The binder covers a mostly helical face of an Hpt domain-containing protein from Novosphingobium. Leucines, alanines and a phenylalanine make a hydrophobic patch there, bordered by polar and charged side chains.

Target sequence: MAYLGEAIDAHLVRALGDDPELRRELRRAFLDSALAALDLMQRARCDANWRQAAERLKGLAATFHGDELITLADEAIAGVPGDPAIVRRIRRLLDEIDPAA

Starting binder sequence: DLKKEIKKIIKKAEKNIKKVEKALEETGGSDEEEELIELKVNQPKMLIRYVKMKIEGGSDEELENLEEFLEAFFEFAAKELEDFIKELKEER

Structure prediction before any mutation:
């Protein structure tokens, strides 16, 4: 099973080389941005806002090659706006990332 | 030329950072809001500094991988900063 943080780290090493400090900063940027997008999904007042936030989450995941998050974002885009189940699944996935590691 | 393309990406990113910093100065914000935008700006700035150092010694494969990542990352970062500024103005 591919751990999201491991997939992101592998991509960052390929693109930037092995620099632990730079990798930690970009992983923090990824996590902060993903949680912000998830918060926008939870606070969405209409279907369009829900999909816009999920699309942003998908774009972020694609930038960092987080394939598991891409899959969940696609489920959110295609699914019922406001669905708390997909929000919980995304949050659980993001909770596995240690920004300090 | 990969080095030339990477330098163009960096220059655009630097312009976007300056636009965001100027917008913050003009809009104003609480000390906490200013600290948050400084954190969001510092990550792109650190990457720019790293890339300027790496570009001189990188192989063609390393520069190609770097260029691909930078284009995607700075597009994402620009959207994040624009959204933050919009939220800041809407709270005003």
């Amino acid at each position: 099973m591919a751990y999201l943080g491991e997939a992101i780290d592998a991509h960052l090493v390929r693109a930037l080389g092995d620099d632990p400090e730079l990798r930690r900063e970009l992983r923090r940027a990824f996590l902060d941005s993903a949680l912000a997008a998830l918060d926008l999904m939870q606070r969405a007042r209409c279907d369009a806002n829900w999909r816009q936030a999920a699309e942003r989450l998908k774009g972020l995941a694609a930038t960092f090659h987080g394939d598991e998050l891409i899959t969940l974002a696609d489920e959110a885009i295609a699914g019922v706006p406001g669905d708390p189940a997909i929000v919980r699944r995304i949050r659980r996935l993001l909770d596995e990332i240690d920004p300090a590691a | 030329d990969l080095k030339k393309e990477i330098k163009k990406i960096i220059k655009k990113a630097e312009k976007n950072i300056k636009k965001v910093e100027k917008a913050l100065e003009e809009t104003g914000g609480s000390d906490e809001e200013e600290e948050l935008i400084e954190l969001k700006v510092n990550q792109p700035k650190m990457l720019i500094r790293y890339v300027k150092m790496k570009i001189e010694g990188g192989s063609d494969e390393e520069l190609e991988n770097l260029e691909e990542f930078l284009e995607a990352f700075f597009e994402f970062a620009a959207k994040e900063l624009e959204d933050f500024i919009k939220e800041l103005k809407e709270e005003r």

The 92-residue minibinder meets this face with its second and third helices. From helix 2, Q43, M46 and Y50 lie along target L16, L22, E25 and A29. From helix 3, F69, F73 and F76 reach target leucines, while N65 rests against target R14 and D83 forms a salt bridge with target R56.

All the structures and effects on binding here are computed predictions, not measurements. Each variant is made from the working design, the best so far, and compared with it.

## Variant 1: N65E+F73L+F76Y

Computationally, the binder carrying N65E+F73L+F76Y binds less well than the starting design. On helix 3, N65 touches target R14, F73 covers target L26, T63 and F64, and F76 meets target L60. The variant cannot be placed reliably, so its contacts are unknown. Shrinking one ring or adding a hydroxyl to the other could disturb the packing.

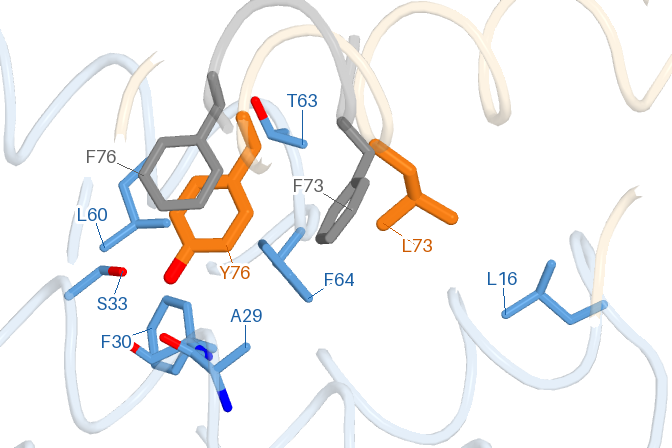
F76Y and F73L, overlaid on the earlier pose near target L60, T63 and F64, with old side chains gray, new ones orange and target residues blue. In every panel, a dashed line is a polar contact in that particular model; the text follows the consensus of the predictions, so the two can differ.

## Variant 2: F69L+A72N+F76A

The predicted effect of F69L+A72N+F76A is to lower affinity. Originally F69 spans target H11, L12, A15, L16 and L26, with A72 on target T63 and F76 on target L60. No dependable binding mode emerges afterwards, perhaps because losing both rings takes too much hydrophobic surface from helix 3.

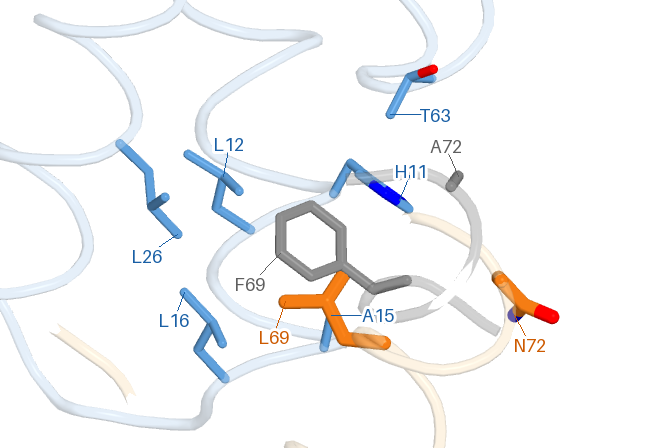
F69L and A72N beside target L12, A15, L16, L26 and T63.

## Variant 3: N65D+L66F+F69R

With N65D+L66F+F69R, the binder is expected to rank below the working design. These helix 3 edits alter the contact with target R14, enlarge a leucine that grazes target A15 and L16, and put a charge where F69 meets the target's leucines. The new arrangement is uncertain. Burying arginine is costly, which makes F69R my main suspect, though it is not tested alone.

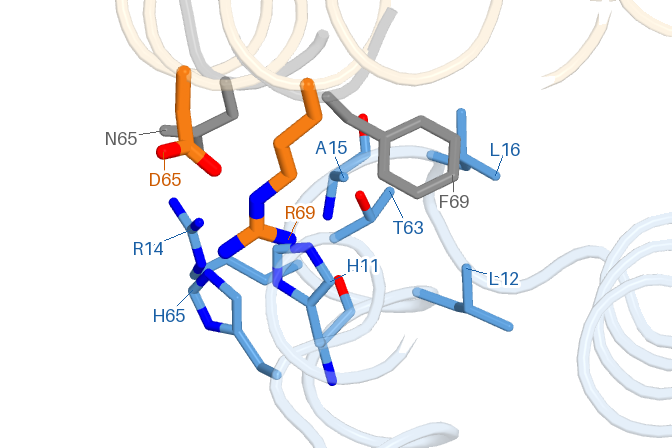
F69R and N65D, overlaid on the earlier pose near target H11, L12, R14 and L16.

## Variant 4: L47A+E62A+A72F

When L47A+E62A+A72F is introduced, the modelled complex is weaker and its geometry unresolved. The alanines trim marginal contacts, those of helix 2's L47 with target L16 and L26 and of helix 3's E62 with target A15. A72 already sits against target T63, so there may be no room for a phenyl ring.

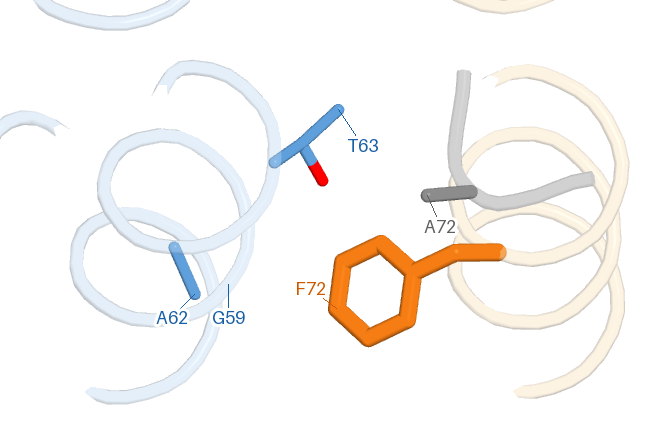
A72F beside target G59, A62 and T63.

## Variant 5: L47F+Y50F

The binder carrying L47F+Y50F compares unfavorably with the working design in computed binding. Y50, on helix 2, lies on target L16 and L22 and hydrogen-bonds to the L16 backbone, a bond phenylalanine cannot make. A bulkier residue 47 might also crowd target L16 and L26, but there is no trustworthy structure in which to check either idea.

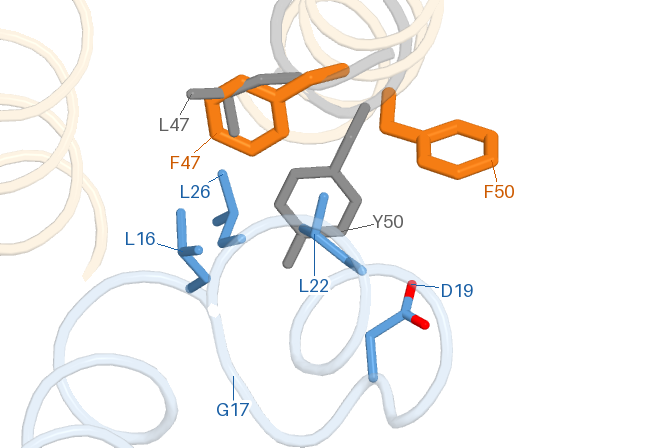
Y50F and L47F, overlaid on the earlier pose near target L16, D19, L22 and L26.

## Variant 6: L39R

L39R raises predicted affinity by a large margin. The helix 2 leucine has no consistent target contact, whereas arginine just reaches target D32, and binder F76 gains packing against target R56. A long, positive side chain plausibly suits this acidic spot, although so light a touch hardly explains the size of the gain. L39R is carried forward.

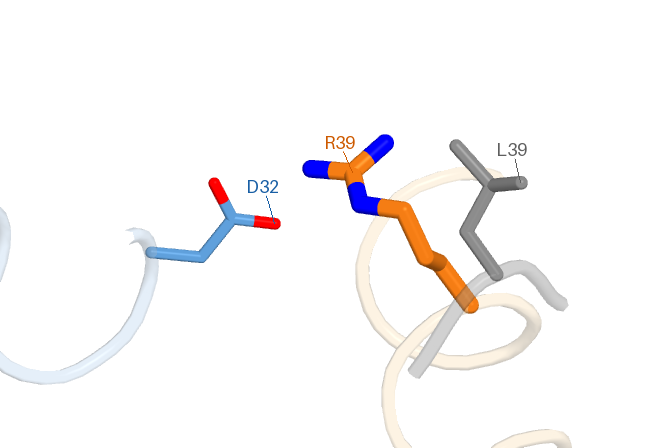
L39R beside target D32.

## Variant 7: Y50W+A72S+F76N

With Y50W+A72S+F76N, the binder is predicted to rank above the working design. W50 stays on target L16 and L22 but hydrogen-bonds to target D19 in place of the L16 backbone. S72 keeps alanine's packing on target T63 and adds a hydrogen bond to it. Where F76 leaned on target S33, R56 and L60, N76 retains L60 and bonds to target T63 and the G59 backbone. Binder F69 also trades target H11 for T63.

Compact polar side chains seem to suit the threonine's surroundings, but the credit cannot be divided. All three edits join L39R in the working design.

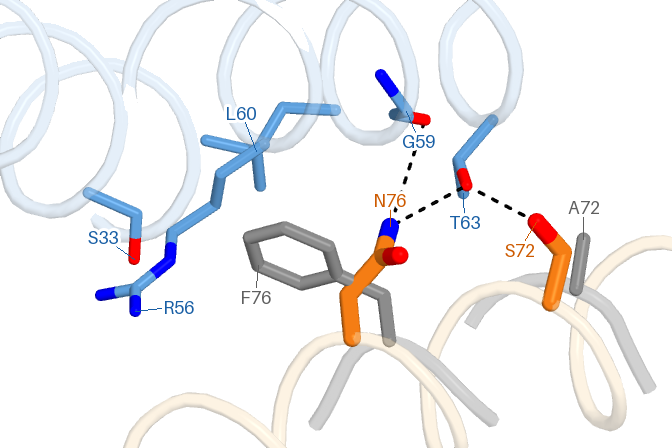
F76N and A72S beside target S33, R56, G59, L60 and T63.

## Variant 8: K40R+M46F+E80R

Introducing K40R+M46F+E80R makes the computed complex much weaker. Beforehand, K40 skims target D32 and S33, M46 lies on target L22 and E25, and E80 hydrogen-bonds to target S33. The variant has no convincing placement. A rigid ring may fit less well than methionine, and reversing the charge at 80 may disrupt its bond.

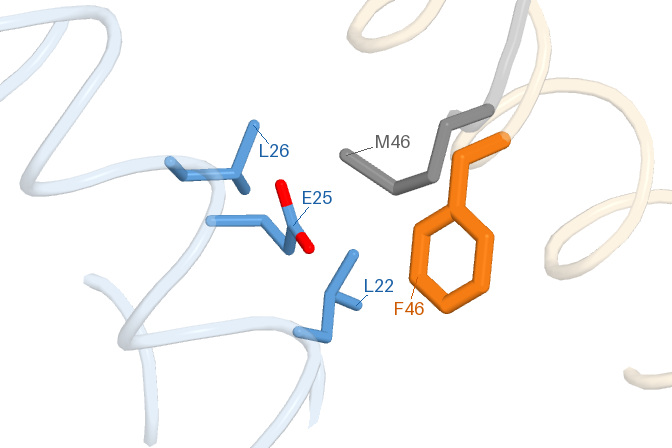
M46F beside target L22, E25 and L26.

## Variant 9: K40D+E62D+N65Y

Computationally, K40D+E62D+N65Y binds far less well than the working design. It puts an acid near target D32, shortens a side chain that only just reaches target A15, and sets a large ring where N65 meets target R14. Repulsion and crowding are both plausible, but the structure is too uncertain to distinguish them.

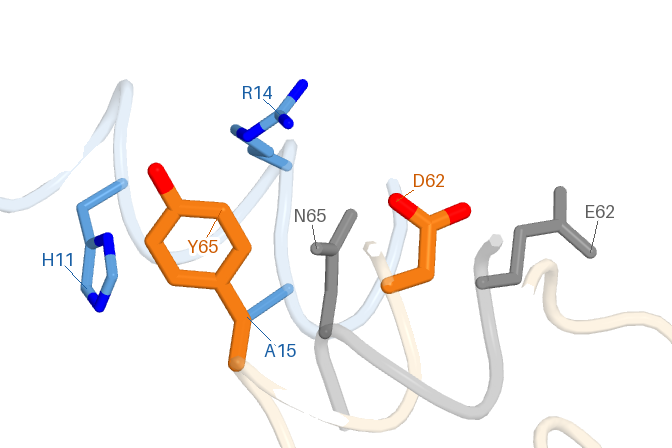
N65Y and E62D beside target H11, R14 and A15.

## Variant 10: F69L

F69L alone sharply lowers predicted affinity. In the working design this helix 3 ring bridges target L12, A15, L16, L26, T63 and F64, and with leucine the binder loses its well-defined position. Hydrophobicity alone is apparently insufficient, and the site probably needs the reach and flat face of the ring.

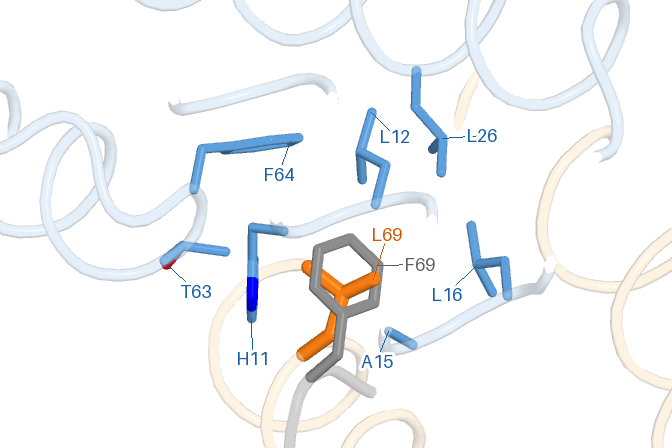
F69L among target L12, A15, L16, L26, T63 and F64.

## Variant 11: W50F+S72N+D83W

With W50F+S72N+D83W, the binder is expected to fall below the working design. F50 still covers target L16 and L22 but loses the bond to D19, and N72 touches target T63 without bonding to it. W83 exchanges the salt bridge to target R56 for packing on target L40 and R56, while binder N76 comes off target L60. Each edit gives up a polar interaction, and the added packing seemingly fails to compensate.

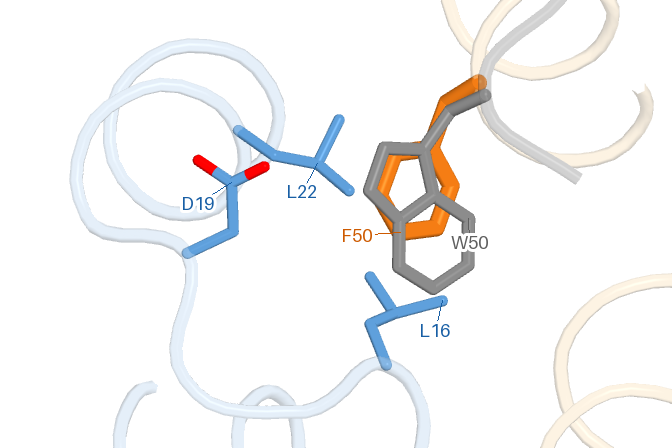
W50F beside target L16, D19 and L22.

## Variant 12: Q43L

When Q43L is introduced, the predicted complex is weaker. The helix 2 glutamine rests on target A29, whereas leucine lies against target E25 and L26. Meanwhile binder M46 loses target L22, and binder N76 loses target L60. The leucine appears to find its contacts at the expense of the fit elsewhere.

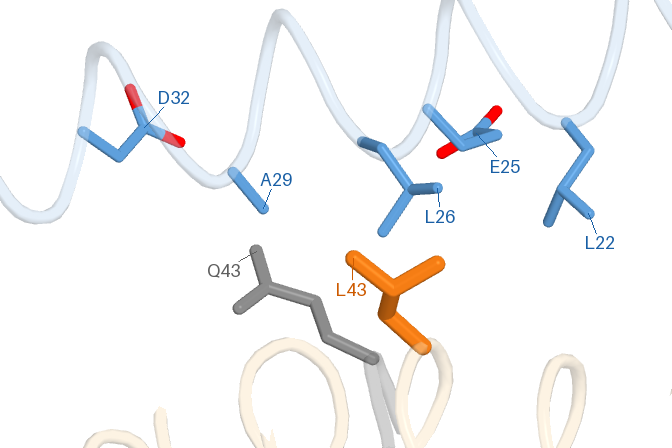
Q43L beside target E25, L26 and A29.

## Variant 13: L66P+F69Y

The binder carrying L66P+F69Y compares very unfavorably in modelled binding, and its orientation is unclear. L66 only brushes target A15 and L16, but proline there could distort helix 3 a turn before position 69. Tyrosine also brings a hydroxyl into the largely nonpolar site that F69 occupies. Either could be responsible.

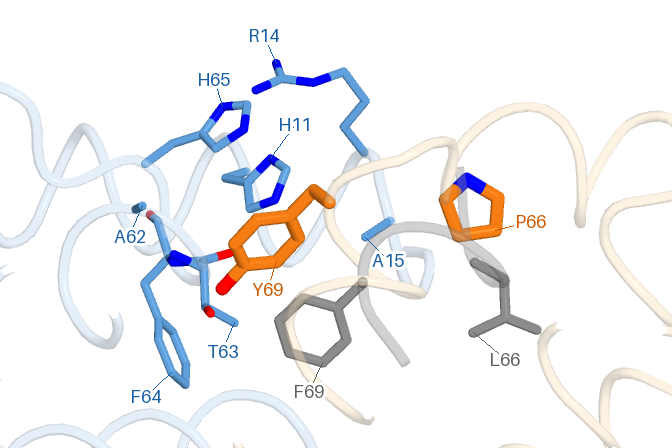
F69Y and L66P, overlaid on the earlier pose near target H11, A15, T63 and F64.

## Variant 14: K40A

K40A lowers the computed affinity. The helix 2 lysine makes only glancing contact with target D32 and S33, and alanine makes none that persists. Charges attract without close packing, so lost attraction to D32 is a reasonable guess. The earlier arginine and aspartate at this position came with other edits and cannot test that.

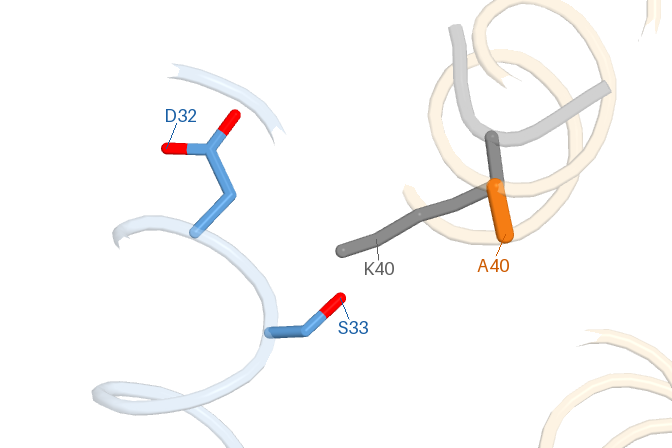
K40A beside target D32 and S33.

## Variant 15: F73M

With F73M, the binder is predicted to rank far below the working design. F73 sits on target L26 and F64, a helical turn from binder F69. Methionine merely grazes target A29, and the binder shifts on the target. This suggests that the rigid ring helps set the binder's position in a way a flexible chain does not.

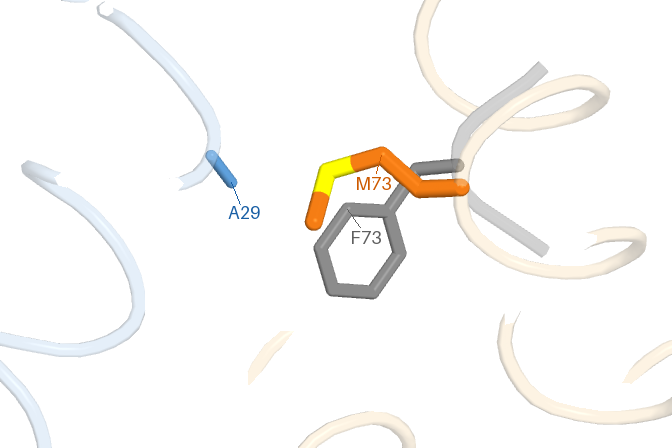
F73M near target A29, with the old binder overlaid on the new pose.

## Variant 16: F69A+N76Q

Introducing F69A+N76Q gives a much weaker modelled complex with no settled geometry. Alanine removes the ring from the target's hydrophobic patch, and glutamine lengthens the side chain that bonds to target G59 and T63. Given the result for F69L, the missing ring could be explanation enough, so little can be said about N76Q.

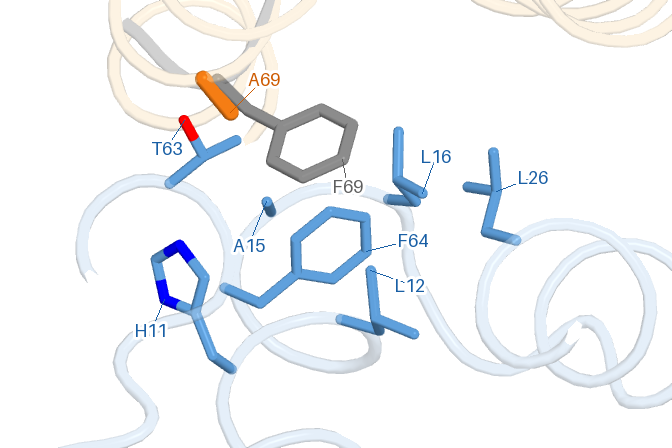
F69A, overlaid on the earlier pose among target L12, L16, L26 and F64.

## Variant 17: Q43N+F73W

Computationally, Q43N+F73W binds less well than the working design. N43 keeps the contact with target A29, and W73 keeps target L26 and F64 while adding T63. These contacts do not explain the loss. Tryptophan may be too bulky, but the shorter amide at 43 could matter too.

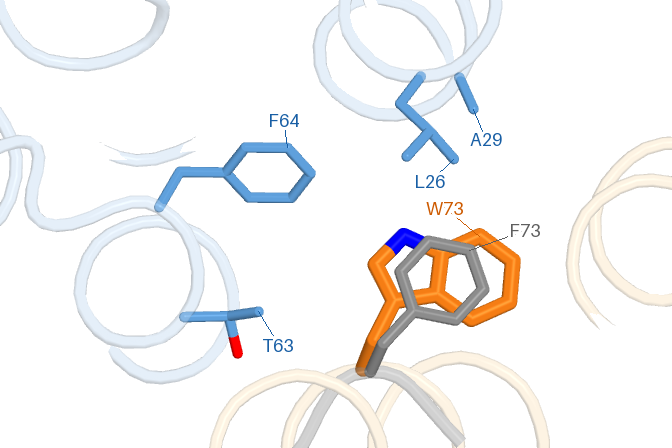
F73W beside target L26, A29, T63 and F64.

## Variant 18: F69T+E80K

The predicted effect of F69T+E80K is a steep drop in affinity. A small polar side chain replaces the ring on the target's leucines, and lysine replaces the glutamate bonded to target S33. The new contacts cannot be assigned with confidence, but the result agrees with every other variant that replaces F69.

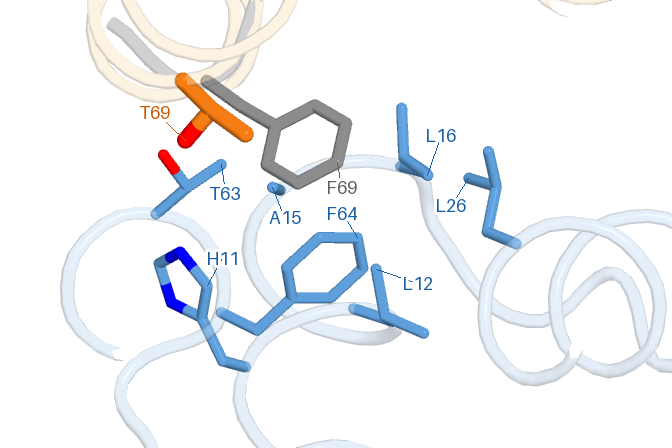
F69T, overlaid on the earlier pose among target L12, L16, L26 and F64.

## Variant 19: N42F+W50H

With N42F+W50H, the binder is expected to rank above the working design. On helix 2, N42 has no lasting target contact, whereas F42 lies against target E25. H50 keeps the packing on target L16 and L22 and swaps the D19 bond for one to the L16 backbone, the partner of the original tyrosine. Binder Q43 now touches and hydrogen-bonds to target E25, and binder M46 reaches target E21.

The added ring and the smaller residue at 50 may let helix 2 sit more snugly, though neither edit is tested alone. Both are kept.

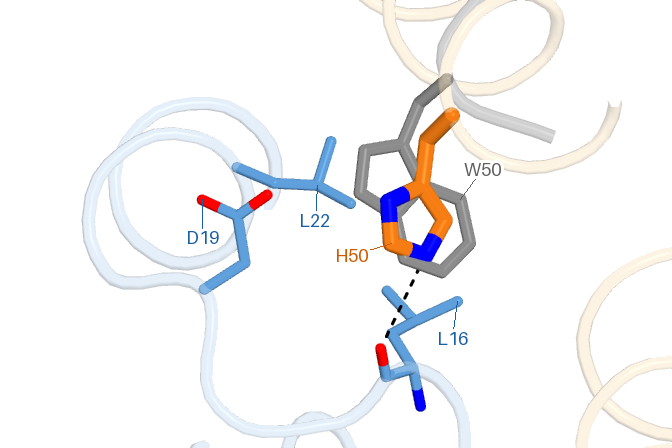
W50H beside target L16, D19 and L22.

## The resulting design

The best design overall is variant 19, which carries L39R+N42F+Y50H+A72S+F76N relative to the start. It is predicted to bind far better than the starting binder, and its interface is modelled with confidence.

Final binder sequence: DLKKEIKKIIKKAEKNIKKVEKALEETGGSDEEEELIERKVFQPKMLIRHVKMKIEGGSDEELENLEEFLESFFENAAKELEDFIKELKEER

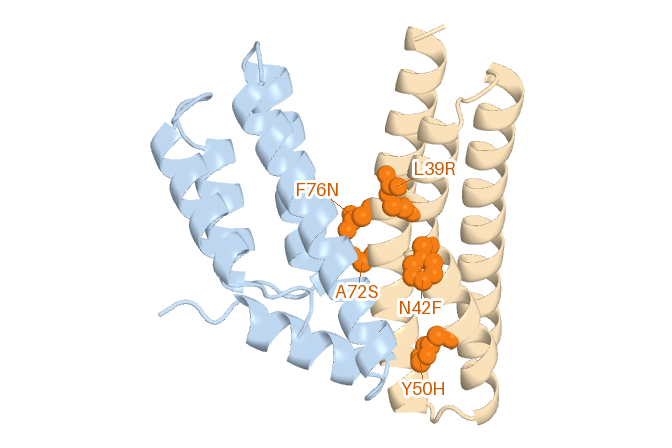
The whole final complex, with the target pale blue, the binder pale orange and side chains that differ from the start as orange spheres.

## What this target wants from a binder

The predictions favor phenylalanine at binder positions 69 and 73, covering the hydrophobic patch around target L12, L16, L26 and F64. Even the conservative edits F69L and F73M each carry a large predicted cost.

Around that core, they favor side chains that both pack and hydrogen-bond. Binder S72 and N76 suit target T63 and the G59 backbone. Position 50 appears to want a ring with a hydrogen-bond donor over target L16 and L22, with histidine in the best design, accompanied by F42 against target E25. These preferences come from combined edits and are less certain. Glutamine at 43 is preferred to leucine in a direct comparison.

At the rim, the predictions favor R39 and K40 near target D32, each supported by a single edit despite making little contact. The best design also retains M46 on target L22, N65 bonded to target R14, E80 bonded to target S33 and D83 paired with target R56, though none is tested alone.

They argue against replacing either core phenylalanine, removing the positive charge near target D32, or trading polar bonds for hydrophobic bulk. Proline within helix 3 and a large side chain at 72 also look unfavorable, although both appear only alongside other edits.